Antibody mutations at the interface with ribosomal protein S9

Target, ribosomal protein S9 from Ochrophyta: MIENNINLFTGIGKRKTSVAKVFLKEGSGILTVNNKSFDDFFSGIKEEQEFIKSPFLLVDLSNQYNIDIKVKGGGISSQLDAIRLAIAKAVCMINSNYRQILNQKLMLRRDSRIKERRKYGLKKARKASQYSKR

Starting antibody Fv, with heavy chain (HC) and light chain (LC) each numbered sequentially: VH: EVQLQQSGAELVRPGALVKLSCKASGFSVRRRKIHWVKQRPEQGLEWIGWILRLVDLTIYDPRFRGKASITADTSSNTAYLQLSSLTSEDAAVYYCATVSPNVIGSLHYWGQGTTLTVSA VL: DIQMTQSPSSLFASLGGKVTITCKASQDIEKFLAWFQHKPGKGPRLLIHYASRLAPGIPSRFSGSGSGRDYSFSISNLEPEDIATYYCLQSSGDPTFGGGTKLEIK

Structure prediction before any mutation:
Amino acid sequence: MIENNINLFTGIGKRKTSVAKVFLKEGSGILTVNNKSFDDFFSGIKEEQEFIKSPFLLVDLSNQYNIDIKVKGGGISSQLDAIRLAIAKAVCMINSNYRQILNQKLMLRRDSRIKERRKYGLKKARKASQYSKR
Amino acid sequence: EVQLQQSGAELVRPGALVKLSCKASGFSVRRRKIHWVKQRPEQGLEWIGWILRLVDLTIYDPRFRGKASITADTSSNTAYLQLSSLTSEDAAVYYCATVSPNVIGSLHYWGQGTTLTVSA
Amino acid sequence: DIQMTQSPSSLFASLGGKVTITCKASQDIEKFLAWFQHKPGKGPRLLIHYASRLAPGIPSRFSGSGSGRDYSFSISNLEPEDIATYYCLQSSGDPTFGGGTKLEIK
Repeated sequence: MIENNINLFTGIGKRKTSVAKVFLKEGSGILTVNNKSFDDFFSGIKEEQEFIKSPFLLVDLSNQYNIDIKVKGGGISSQLDAIRLAIAKAVCMINSNYRQILNQKLMLRRDSRIKERRKYGLKKARKASQYSKR
Repeated sequence: EVQLQQSGAELVRPGALVKLSCKASGFSVRRRKIHWVKQRPEQGLEWIGWILRLVDLTIYDPRFRGKASITADTSSNTAYLQLSSLTSEDAAVYYCATVSPNVIGSLHYWGQGTTLTVSA
Repeated sequence: DIQMTQSPSSLFASLGGKVTITCKASQDIEKFLAWFQHKPGKGPRLLIHYASRLAPGIPSRFSGSGSGRDYSFSISNLEPEDIATYYCLQSSGDPTFGGGTKLEIK
């Protein structure tokens, strides 16, 4: 048997006591958290699955990678933040130019997007980034 | 099925403002980038910018800053391109476009285009 | 901003023949390069993504290759319907199109 899948991208994210490790492999967009579906692991917050995947959306990648997440420690909010950061770091391995794009849009920071929806330029850590004003 | 339905042709005067629309079906404009592209016969395709409402971010090519304004309304599932201070250089066909899960890093679905004519 | 230099700007070819179009990026774009067909009155049609992968429903007579900064696109067994303008698009950074190649068939 010849196994030729050498493009495994990884990232580690931390938030408070939460640590997440993410493994990306080309696939159909299957996402697992500690060997469970997102909904099974994080019941009642299905919409947050979209937010943790936002690094993919920012670089026009959609459902082309299976996402295997191992997470430990902390509560739900800090685990989601750790996972999003881990995903962002793993996405940076797919294309070296993505680090600049994701850093510019503050996706490589520890801040949670779960607290509220707001313009990127409104957070203190993202004041250097500009959203378009017209 | 994914579709992008654009508004009809526009005839406008120089100095005016126009707002072009792109209604999505088969997906939510909140959860996918909507790109806008300008096409002039002699200058080819030019990327204008994109919006992603999930994170409230809009990005423009520098050549379109001050000219273009991209917005999206999630309740009507429609993206908009507003062009201000129109000149003959703005006369073009304008497309909206988006990605798909079957394609890596590229614009798979396109609207039919909106022709903008600028005349006195 | 990543600039794309596409050549040639125009081509003439015979039915059943083969053409090759190139795009060169100003920096390494790591295969994040697509090829489009554009005909008057229609929206662009995606042919190739990720340098060499056929888009859904695209016949295999279209092909792409390349890496780093240098990318090629070919059409074999040319048909009358292939009369169009062809563009590359990089998506490694904020998207930019090549200048286009007008293909005419005799």

All structures and outcomes here are computed predictions, and none has been confirmed by experiment.

1. What happens when HC Arg30→Ser in CDR-H1 is paired with LC Glu30→Arg in CDR-L1? Prediction: The variant is about as likely to bind, by the model, so the starting design remains the template, the best design so far. HC Arg30 forms salt bridges with target Glu47 and Glu50 but also lies near target Arg117, so serine may give up attraction and repulsion together. LC Arg30 still meets target Asn95 and hydrogen-bonds to Ser96, though glutamate's bond to the Ser96 backbone is lost as the pose shifts.

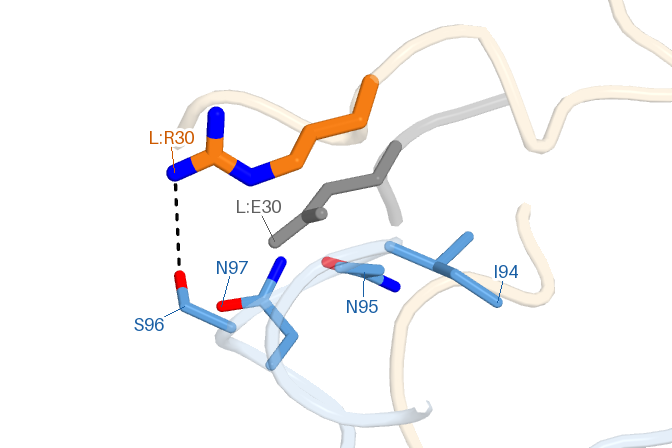
LC Glu30→Arg beside target Asn95, Ser96 and Asn97, with the old side chain gray, the new one orange and target residues blue. These views use one predicted model apiece and draw its polar contacts as dashes; the text follows the consensus of the predictions, so the two can differ.

2. How does HC Arg30→Gln fare together with LC Ser91→Ala in CDR-L3? Prediction: The modelled likelihood of binding hardly moves, and the template stays. Neutral glutamine loses arginine's salt bridges and finds no lasting partner, while alanine, like serine, only grazes target Tyr98. A backbone hydrogen bond between HC Gly105 and target Asp60 also disappears without evident net cost.

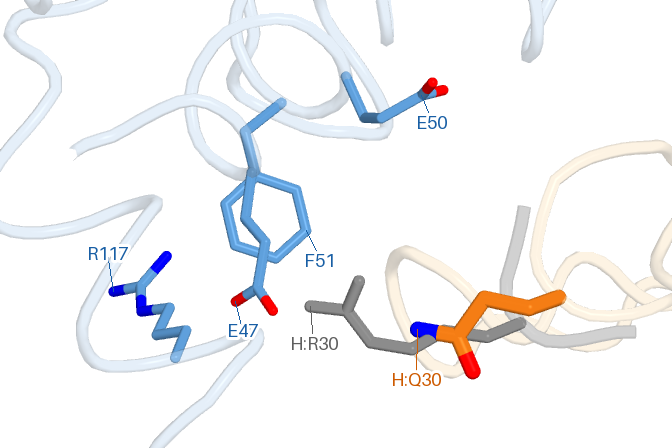
HC Arg30→Gln with target Glu47, Glu50, Phe51 and Arg117.

3. What do HC Val99→Ala and HC Pro101→Arg do in CDR-H3? Prediction: By the model, binding is about equally likely, and neither mutation is kept. Alanine rests against target Asp60 as valine does. Arginine preserves proline's contact with target Asn63 and adds a hydrogen bond from its backbone to target Gln64, so an extra bond need not mean a better design.

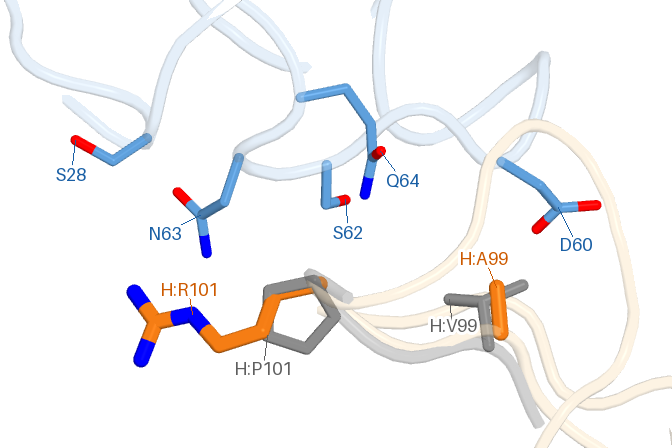
HC Val99→Ala and Pro101→Arg near target Asp60, Asn63 and Gln64.

4. What is the effect of HC Lys33→Gln in CDR-H1? Prediction: This variant is far less likely to bind, by the model, and is discarded. Lysine lies against target Leu58, hydrogen-bonds to its backbone and forms a salt bridge with target Asp60. With glutamine the antibody cannot be placed reliably, so its contacts are unknown. Glutamine can donate hydrogen bonds but has no charge, which suggests that the pairing with Asp60 matters.

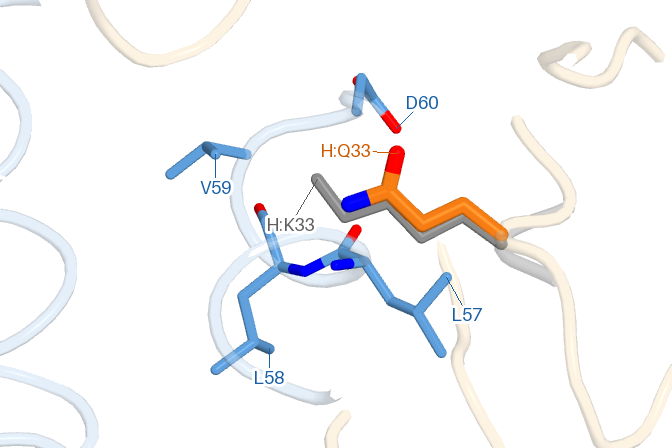
HC Lys33→Gln, with the variant laid onto the template's pose, beside target Leu58, Val59 and Asp60.

5. What follows from HC Leu57→Val in CDR-H2? Prediction: The model finds binding about as likely as before, so the template keeps leucine. The shorter valine still reaches target Lys105 and also touches target Leu58. The pose shifts and HC Trp50 parts from Lys105, so gain and loss may cancel.

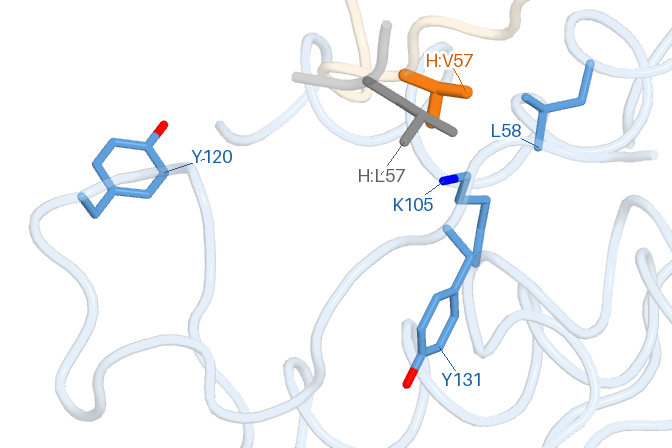
HC Leu57→Val with target Leu58 and Lys105.

6. How does the design respond to HC Leu52→His and HC Arg53→Val, both in CDR-H2? Prediction: It becomes less likely to bind, by the model, and the pair is dropped. HC Leu52 nestles against target Leu57 and Leu58, whereas histidine retains only Leu57, and in the shifted pose HC Leu54 loses target Phe51. Neither residue at HC position 53 makes a lasting contact. A polar ring probably suits this hydrophobic patch poorly, but the step does not separate the mutations.

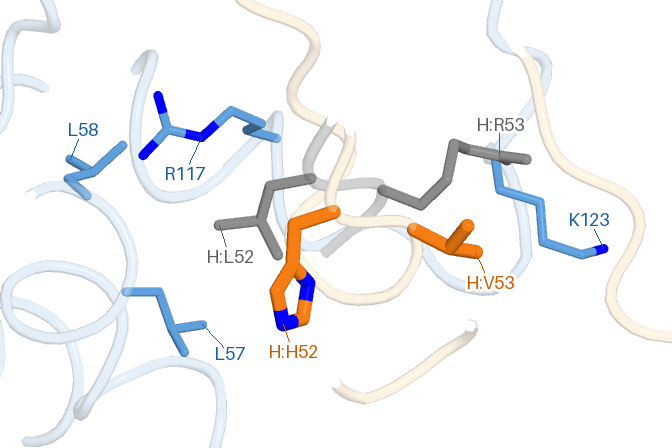
HC Leu52→His and Arg53→Val with target Leu57, Leu58, Arg117 and Lys123.

7. What does HC His35→Phe in CDR-H1 do? Prediction: The computed chance of binding is essentially unchanged, and histidine stays. Although the pose shifts, either ring only brushes target Asp60, which may explain why the exchange matters little in this template.

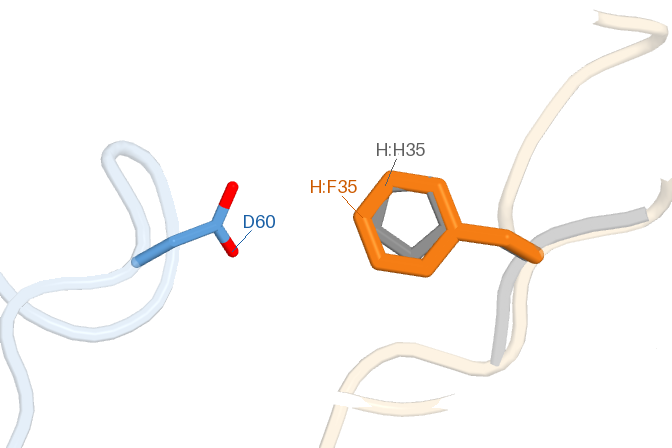
HC His35→Phe near target Asp60, with the template laid onto the new pose.

8. What comes of LC Ser92→Glu in CDR-L3? Prediction: Binding is far less likely, by the model, so serine is retained. Its small hydroxyl side chain hydrogen-bonds to target Asn95 and Asn97. The glutamate variant has no dependable pose to inspect, but its added length, its charge or both may be hard to accommodate beside these asparagines.

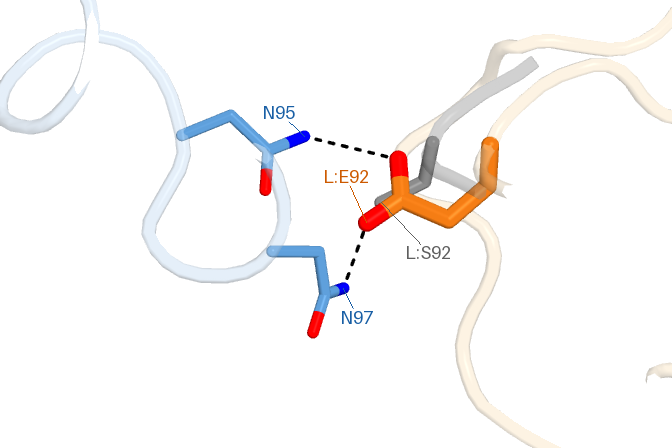
LC Ser92→Glu with target Asn95 and Asn97.

9. What if HC Arg31→Lys in CDR-H1 accompanies HC Arg53→Phe? Prediction: The model leaves the likelihood of binding about level, and the template stands. Lysine reproduces arginine's contact and salt bridge with target Glu50, suggesting that either positive side chain serves. HC position 53 again has no stable partner, and HC Trp50 loses touch with target Leu58.

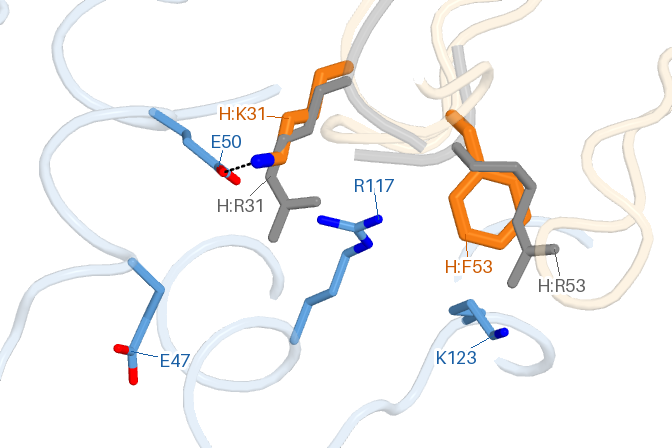
HC Arg31→Lys and Arg53→Phe with target Glu47, Glu50, Arg117 and Lys123.

10. How do HC Arg31→Asp and LC Ser92→Gln fare together? Prediction: They make the design less likely to bind, by the model, and are not carried forward. Aspartate cannot replace arginine's salt bridge to target Glu50, and as the pose shifts HC Arg30 loses that partner too. Glutamine touches target Asn97 and bonds to it through its own backbone, but lacks serine's bond to target Asn95. Charge repulsion, extra length at LC position 92 or both could be responsible.

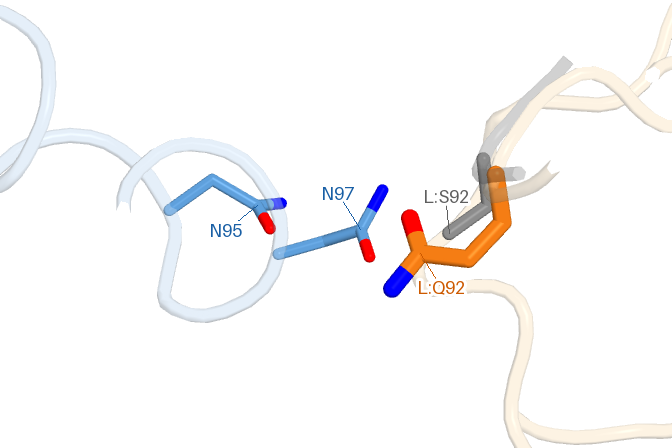
LC Ser92→Gln near target Asn95 and Asn97, with the template laid onto the new pose.

11. What results from HC Lys33→Arg with HC Ile104→Leu in CDR-H3? Prediction: The variant is more likely to bind, by the model, and becomes the template. Arginine keeps the salt bridge to target Asp60 and the hydrogen bond to the Leu58 backbone, while lying against target Val59 and Asp60 instead of Leu58. Leucine extends isoleucine's contact with target Gln64 to Tyr65. In the shifted pose LC Ser92 gains a backbone hydrogen bond to target Asn95, while HC Trp50 and Gly105 lose contacts. Retaining the positive charge is consistent with step 4, but either mutation could supply the gain.

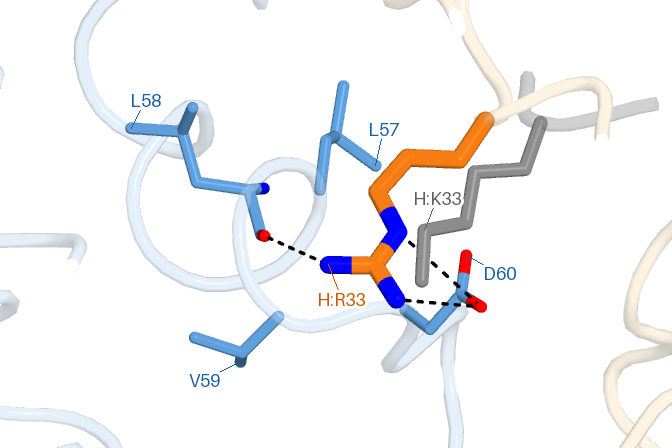
HC Lys33→Arg with target Leu57, Leu58, Val59 and Asp60.

12. What does HC Leu57→Ala do to this template? Prediction: By the model, binding becomes more likely, and alanine is carried forward. It still touches target Lys105, and the pose shifts so that HC Val55 meets target Leu58 and HC Ile59 meets target Ile101. A very small side chain may let its hydrophobic neighbours settle against the target. Valine in step 5 perhaps removes too little bulk, although that comparison uses a different template.

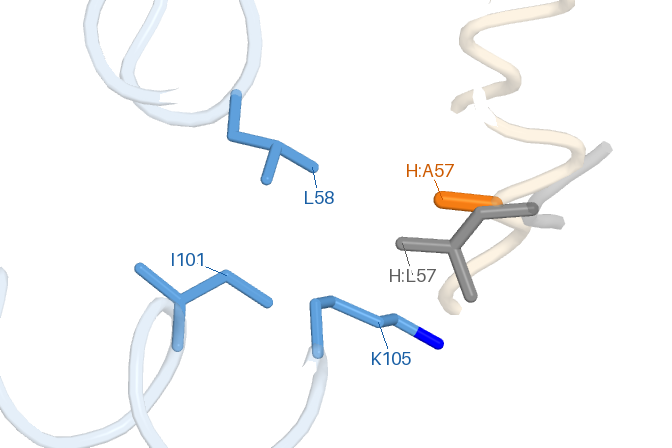
HC Leu57→Ala with target Leu58, Ile101 and Lys105.

13. What happens with LC Ile29→Leu in CDR-L1 and LC Ser91→Asn? Prediction: The model makes this design more likely to bind, and both mutations join the template. Where serine only skims target Tyr98, asparagine hydrogen-bonds to target Asp60, already the partner of HC Arg33. Leucine, like isoleucine, stays at the fringe near target Asn97, and HC Arg33 loses contact with target Val59. The amide's bond to Asp60 is a plausible cause, though neither mutation is tested alone.

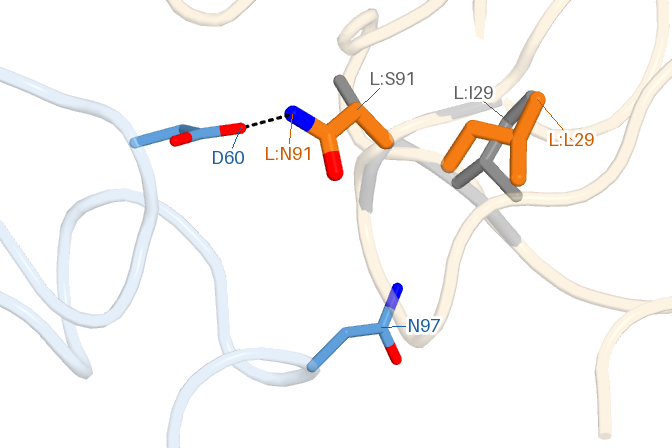
LC Ser91→Asn and Ile29→Leu with target Asp60 and Asn97.

14. How does HC Arg30→Thr affect the design? Prediction: It is about as likely to bind, by the model, and the template is unchanged. Threonine gives up the salt bridge to target Glu50, while neighbouring HC Arg31 gains close contact with that glutamate. As in steps 1 and 2, HC Arg30 appears dispensable.

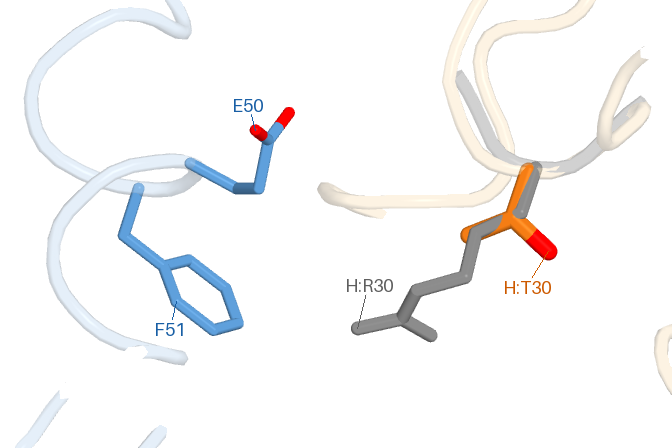
HC Arg30→Thr with target Glu50 and Phe51.

The best design combines HC Lys33→Arg, Leu57→Ala and Ile104→Leu with LC Ile29→Leu and Ser91→Asn. By the model, it is far more likely to bind than the starting design, and its interface is predicted with confidence.

Final sequence: VH: EVQLQQSGAELVRPGALVKLSCKASGFSVRRRRIHWVKQRPEQGLEWIGWILRLVDATIYDPRFRGKASITADTSSNTAYLQLSSLTSEDAAVYYCATVSPNVLGSLHYWGQGTTLTVSA VL: DIQMTQSPSSLFASLGGKVTITCKASQDLEKFLAWFQHKPGKGPRLLIHYASRLAPGIPSRFSGSGSGRDYSFSISNLEPEDIATYYCLQNSGDPTFGGGTKLEIK

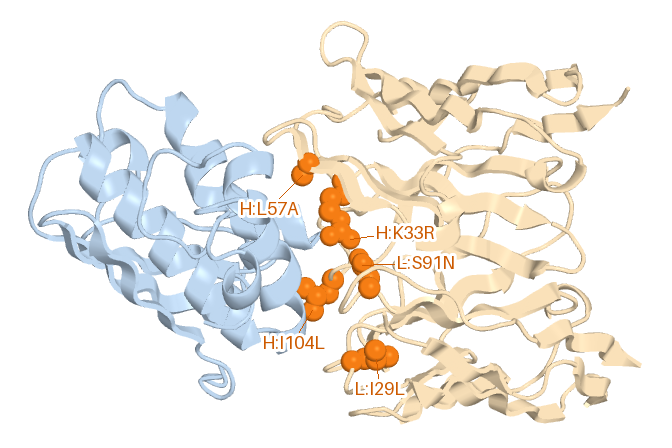
The whole final complex, with the target pale blue, the antibody pale orange and side chains that differ from the start as orange spheres.

The predictions favor a binder that meets target Asp60 with a positive side chain at HC position 33, supported in the final design by hydrogen bonds from LC Asn91 and HC His35. They also favor a small hydrogen-bonding serine at LC position 92, facing target Asn95 and Asn97. Hydrophobic CDR-H2 residues cover target Phe51, Leu57, Leu58 and Ile101, with alanine preferred at HC position 57. Less certainly, because the evidence comes from paired mutations, they favor leucine at HC positions 52 and 104 and a positive charge at HC position 31 opposite target Glu50. HC position 30 tolerates several neutral polar residues. The clearest mutations to avoid are neutral glutamine at HC position 33 and glutamate at LC position 92, while HC Asp31, HC His52 and LC Gln92 remain suspect.